Biochemist: Our target is a carrier domain-containing protein from Actinomycetes: MNESIVQTLSRLWEEALGEPVTDIDADFFDLGGDSLMALTIATRAIDAGLPMPRSGVLRRSTVRQLAEAVEKPELFEEV

The starting binder is an antibody Fv: VH: EVQLVQSGAEVKKPGESLKISCKGSGYTFTKYFIGWVRQMPGKGLEWMGDIDLQYLVTTYSEKFKVQVTISADKSISTAYLQWSSLKASDTAMYYCARSPSGGSGDLFQALDYWGQGTLVTVSS VL: DIVMTQTPLSLSVTPGQPASISCRSSQSLDDPFIETNLHWYLQKPGQSPQLLIYKVSNRASGVPDRFSGSGSGTDFTLKISRVEAEDVGVYYCSQLIFDTGTFGQGTKVEIK

The predicted pose of the binder on its target:
Amino acid sequence: MNESIVQTLSRLWEEALGEPVTDIDADFFDLGGDSLMALTIATRAIDAGLPMPRSGVLRRSTVRQLAEAVEKPELFEEV
Amino acid sequence: EVQLVQSGAEVKKPGESLKISCKGSGYTFTKYFIGWVRQMPGKGLEWMGDIDLQYLVTTYSEKFKVQVTISADKSISTAYLQWSSLKASDTAMYYCARSPSGGSGDLFQALDYWGQGTLVTVSS
Amino acid sequence: DIVMTQTPLSLSVTPGQPASISCRSSQSLDDPFIETNLHWYLQKPGQSPQLLIYKVSNRASGVPDRFSGSGSGTDFTLKISRVEAEDVGVYYCSQLIFDTGTFGQGTKVEIK
Repeated sequence: MNESIVQTLSRLWEEALGEPVTDIDADFFDLGGDSLMALTIATRAIDAGLPMPRSGVLRRSTVRQLAEAVEKPELFEEV
Repeated sequence: EVQLVQSGAEVKKPGESLKISCKGSGYTFTKYFIGWVRQMPGKGLEWMGDIDLQYLVTTYSEKFKVQVTISADKSISTAYLQWSSLKASDTAMYYCARSPSGGSGDLFQALDYWGQGTLVTVSS
Repeated sequence: DIVMTQTPLSLSVTPGQPASISCRSSQSLDDPFIETNLHWYLQKPGQSPQLLIYKVSNRASGVPDRFSGSGSGTDFTLKISRVEAEDVGVYYCSQLIFDTGTFGQGTKVEIK
């Protein structure tokens, strides 16, 4: 897993939630995130060069999961 | 020129299946998502869901999640909306519309081009 | 779900007079990092909807400058500075944030 991707996504999580991200396996919505924040994170991640669908945070709602899916896009597809 | 061309009007009976289509042309199909919007006779617009054509990822309104299936075939630049078992209450006009994929771009999350609509009539 | 409530639902306007349509969301659409995803559409009689205003205040291509949008938080307004016959139709506000995508009920604008 790419540490640069994890670092970028963790920063986006922190900026959206207003709190440090101490556990990259914590679910964004359990941390108090909502759909607008999730769209914003995906938008900012795409602008930063991290390819994902606009629903990326909905599909992979932890920093670890999203970082993995950025490198393996098939992980965004629903089973 | 950007166009979304939908399949023709349908007259169906309750219980029948149906798959209607929306073909995009004049742009890079896989750089957009296609949304589906229902308009019941004399009523307003209802967002049903969409498909991101780059990733083939679907998102559904909770109301429509179990009622319809959204899909696409990239090779022919076509998105689909389908029912496994139509009801009389499915009688409506159905529009497809596109939204550009991308970050904070001006038109992101806006439905900038719309198809002509497909009238679906479901009656005994 | 985010509910979008439009007022009025119907508006009858003398040609050349202004019109104003309100759209209220059940929760704030503001975000500190991206522009607000609040859009306006016009459906003229017998036609498909067309994009009129995107992201609160930006006119879509070909939309006359007599149309303007404003607002923030939960309260948004579409204004037509001088209504013309071609402006007749139903106006919808919308937000399309994933599975919470919704339209307002629509505002029918007629000329009297």

How does it sit on the target?

Structural biologist: The structures and binding effects here are a prediction model's plausible guesses, not measurements. Numbering runs sequentially along the heavy chain (HC), light chain (LC) and target. HC F33, D50 and F108 gather around target R54, while HC Y55 lies against target M52 and P53. The LC loops cover the helical stretch from target S35 to R44.

Biochemist: What happens with F to M at LC position 33?

Structural biologist: Predicted binding is sharply reduced. The ring in this CDR-L1 position rests against target E15, T40 and R44, and with methionine the binder cannot be placed reliably. A flexible chain probably substitutes poorly for that broad, rigid face.

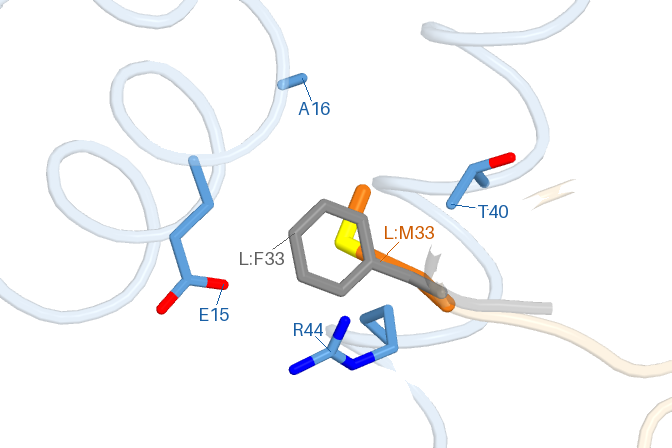
F to M at LC position 33, with the old side chain gray, the new one orange and target E15, A16, T40 and R44 blue. Throughout, dashed lines are the polar contacts of just the one model drawn; the text follows the consensus of the predictions, so the two can differ.

Biochemist: And D to Q at HC position 52?

Structural biologist: The calculation strongly disfavors it. The CDR-H2 aspartate only grazes target P53 and R54, yet the variant has no dependable pose. Losing negative charge near the arginine may matter, though such faint contacts leave the cause uncertain.

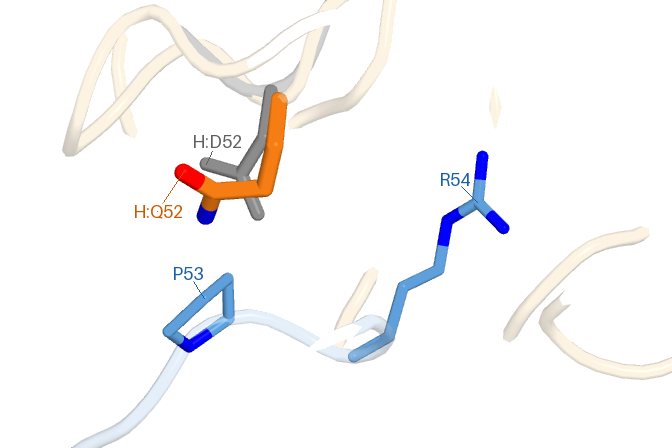
D to Q at HC position 52, overlaid on the earlier pose beside target P53 and R54.

Biochemist: What about F to P at HC position 108?

Structural biologist: It underperforms badly in silico. This CDR-H3 phenylalanine leans on target L39 and R54, whereas the proline variant finds no convincing placement. Proline removes the aromatic surface and may also distort the loop.

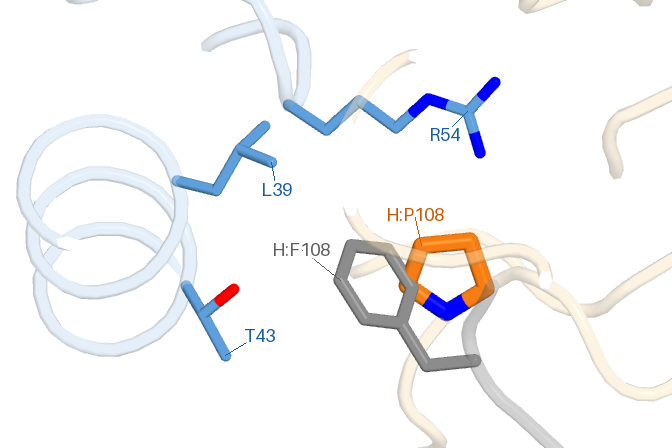
F to P at HC position 108, with target L39, T43 and R54.

Biochemist: How does Y to F at HC position 55 fare?

Structural biologist: Predicted binding is improved, and the replacement is kept. The ring gives up a hydrogen bond to the target's M52 backbone, stays against M52 and P53, and adds P51. This largely nonpolar patch seems to prefer a ring without a hydroxyl.

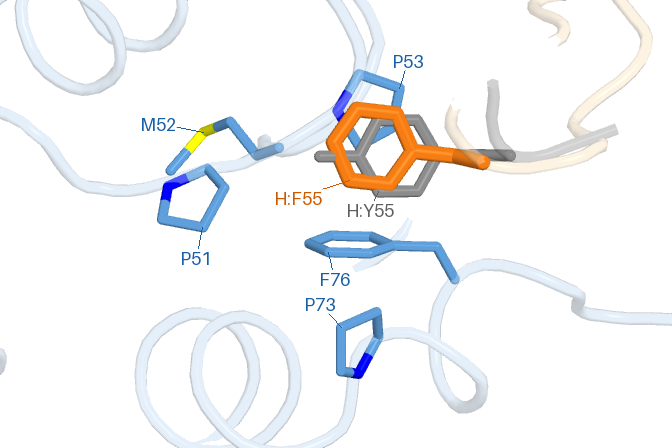
Y to F at HC position 55, with target P51, M52, P53, P73 and F76.

Biochemist: And F to Y at HC position 33?

Structural biologist: This outperforms the best design so far in silico and is carried forward. The CDR-H1 ring still lies against target R54 and now hydrogen bonds to its backbone. That partner for the new hydroxyl plausibly explains the gain.

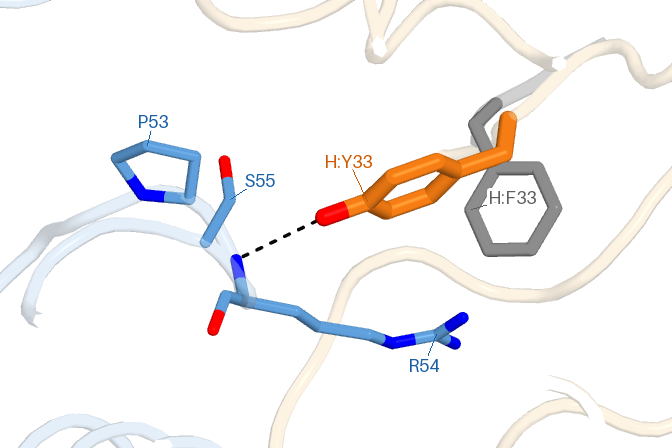
F to Y at HC position 33, with target P53, R54 and S55.

Biochemist: What does G to Q at HC position 102 do?

Structural biologist: It reduces predicted binding. Glycine in CDR-H3 just brushes target I46 and R54, while glutamine makes fuller contact with I46. That added contact doesn't explain the loss, but the loop may need glycine's flexibility.

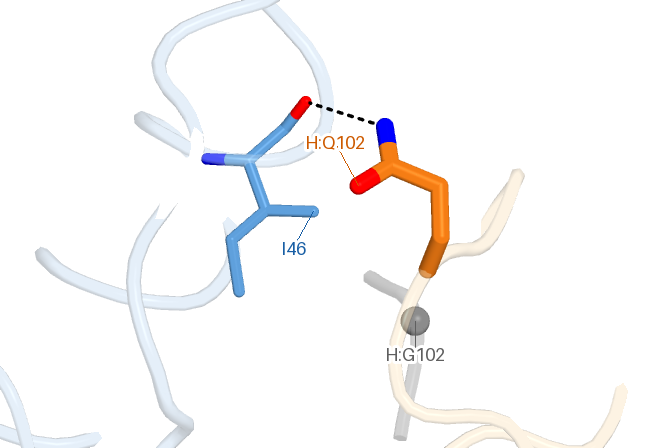
G to Q at HC position 102, with target I46.

Biochemist: How about F to I at LC position 98?

Structural biologist: The calculation favors it, so it joins the best design so far. Isoleucine in CDR-L3 retains target A38, L39, S55 and L58 while letting go of S35 and R54. A smaller, branched side chain may fit this mostly hydrophobic spot more comfortably.

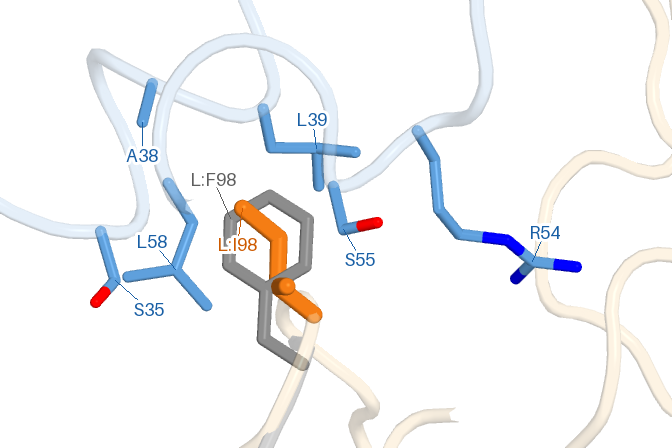
F to I at LC position 98, with target S35, A38, L39, R54, S55 and L58.

Biochemist: And F to S at HC position 55?

Structural biologist: Predicted binding falls steeply. Phenylalanine by now touches target P51, M52, P53, P73 and F76, and serine yields no trustworthy pose. It is presumably too small and polar to cover that patch.

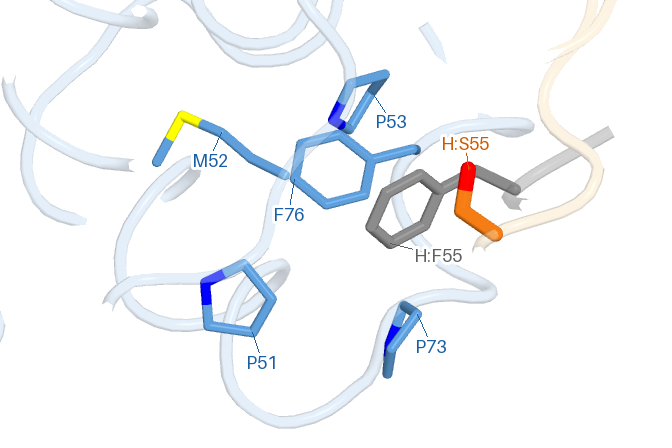
F to S at HC position 55, with target P51, M52, P53, P73 and F76.

Biochemist: What follows from Y to L at HC position 33?

Structural biologist: It is heavily disfavored by the calculation. Leucine loses the backbone hydrogen bond and scarcely reaches target R54. The binder shifts, and HC F108 parts from target L39 and R54. New contacts, including a salt bridge from LC D31 to target R44, apparently cannot compensate.

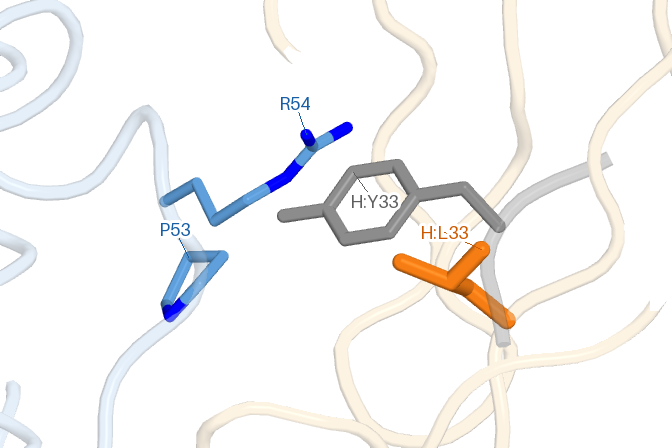
Y to L at HC position 33, with target P53 and R54.

Biochemist: And Y to Q at HC position 33?

Structural biologist: Predicted binding is essentially unchanged, so tyrosine stays. Glutamine lacks the ring's packing but forms a hydrogen bond to target R54. Since both fare better than phenylalanine or leucine, hydrogen bonding seems valuable here, with a ring perhaps softening its absence.

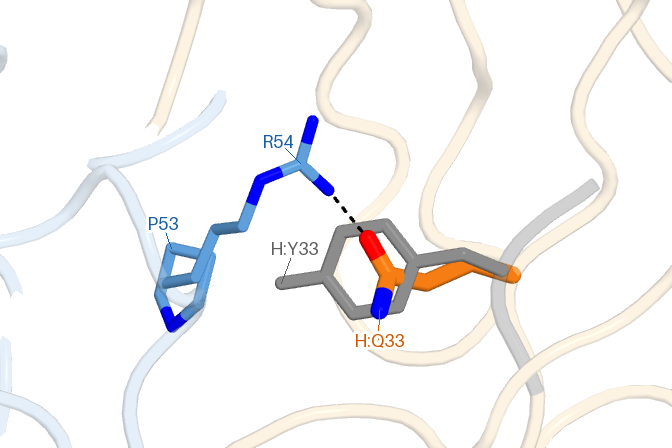
Y to Q at HC position 33, with target P53 and R54.

Biochemist: What about I to F at LC position 97?

Structural biologist: That variant underperforms in silico. Isoleucine meets target S35 and L36, whereas phenylalanine keeps only L36. Target R54 also gains contact with LC I98 and loses it with HC F108, suggesting that the bulkier ring disturbs nearby packing.

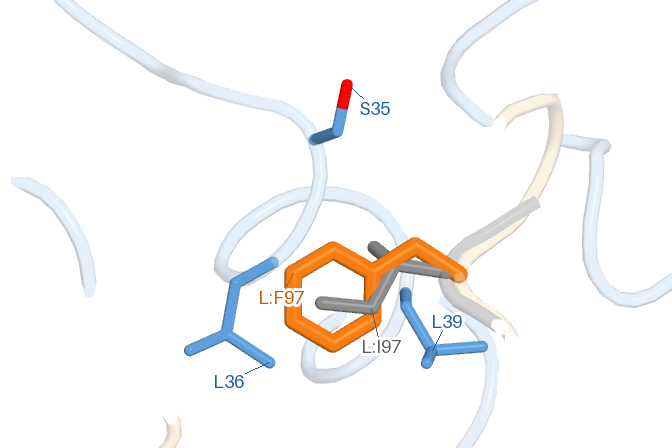
I to F at LC position 97, with target S35, L36 and L39.

Biochemist: How does G to K at HC position 102 compare?

Structural biologist: Predicted binding is reduced. Glycine's faint touch on target I46 disappears, and lysine finds no lasting partner. As with glutamine, a long side chain may suit the loop poorly.

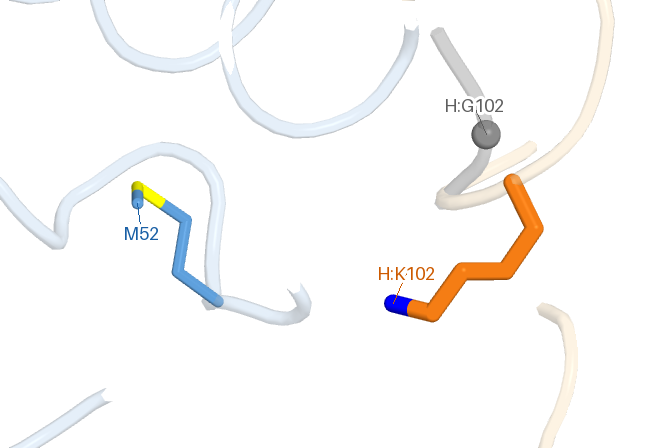
G to K at HC position 102, with target M52.

Biochemist: And S to M at LC position 28?

Structural biologist: The calculation sees little difference, and serine is retained. Either residue only skims target L36, so this position probably lies too near the edge for added hydrophobic surface to help.

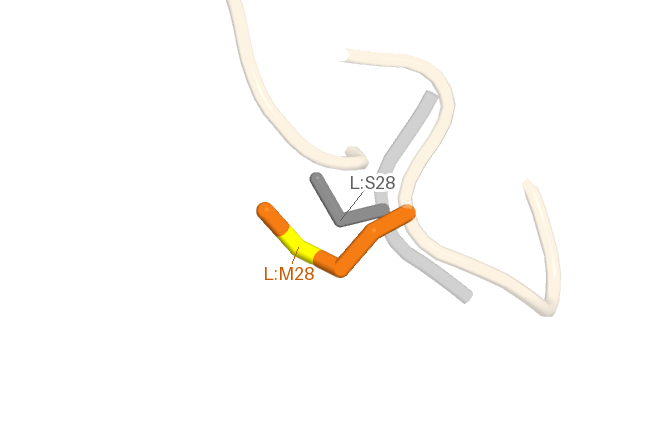
S to M at LC position 28, with no target residue close enough to draw.

Biochemist: What happens with V to Y at HC position 57?

Structural biologist: It underperforms by a wide margin in silico. Valine nestles against target P53, R59 and F76. Tyrosine keeps R59 but trades the others for the more polar S55 and E78, perhaps because it is too large for valine's niche.

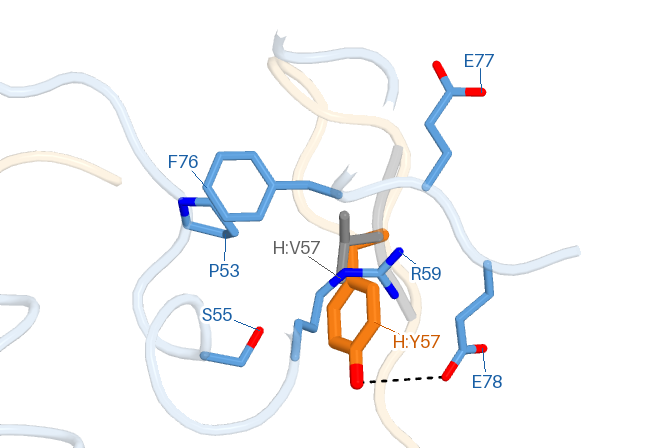
V to Y at HC position 57, with target P53, S55, R59, F76, E77 and E78.

Biochemist: And L to R at LC position 29?

Structural biologist: The calculation disfavors it. Leucine hardly contacts target L36, while arginine rests on it and forms a salt bridge with target D34. However, HC F108 loses target R54, and LC I34 moves from target T43 to L36. Those rearrangements may outweigh the charge pairing.

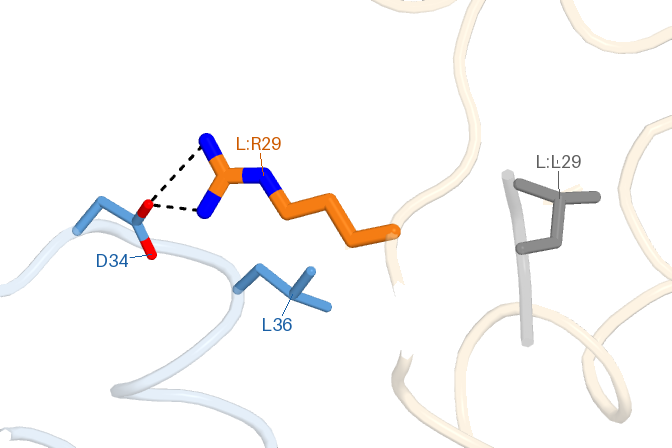
L to R at LC position 29, with the old binder overlaid on the new pose beside target D34 and L36.

Biochemist: Which design comes out best overall?

Structural biologist: The one combining Y to F at HC position 55, F to Y at HC position 33 and F to I at LC position 98. Its predicted binding is greatly improved over the start, and its interface is modelled with confidence. Its sequence is: VH: EVQLVQSGAEVKKPGESLKISCKGSGYTFTKYYIGWVRQMPGKGLEWMGDIDLQFLVTTYSEKFKVQVTISADKSISTAYLQWSSLKASDTAMYYCARSPSGGSGDLFQALDYWGQGTLVTVSS VL: DIVMTQTPLSLSVTPGQPASISCRSSQSLDDPFIETNLHWYLQKPGQSPQLLIYKVSNRASGVPDRFSGSGSGTDFTLKISRVEAEDVGVYYCSQLIIDTGTFGQGTKVEIK

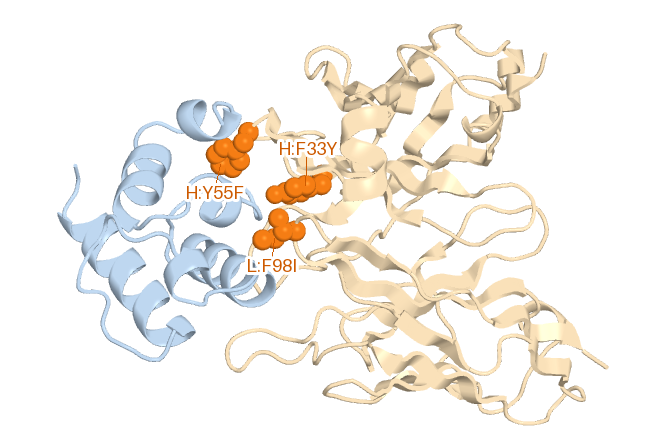
The whole final complex, with the target pale blue, the binder pale orange and side chains that differ from the start as orange spheres.

Biochemist: So what does this target want from a binder?

Structural biologist: The predictions favor surrounding target R54 with a hydrogen-bonding tyrosine or glutamine at HC 33, aspartate at HC 52 and phenylalanine at HC 108. They favor phenylalanine at HC 55 for the nonpolar patch around target P53, and at LC 33 against target E15, T40 and R44. Compact, branched hydrophobic residues do better than aromatic rings at HC 57, LC 97 and LC 98. The calculations argue against stripping the rings from HC 55, HC 108 or LC 33, and against leucine at HC 33, long side chains at HC 102 or arginine at LC 29, even where new contacts appear.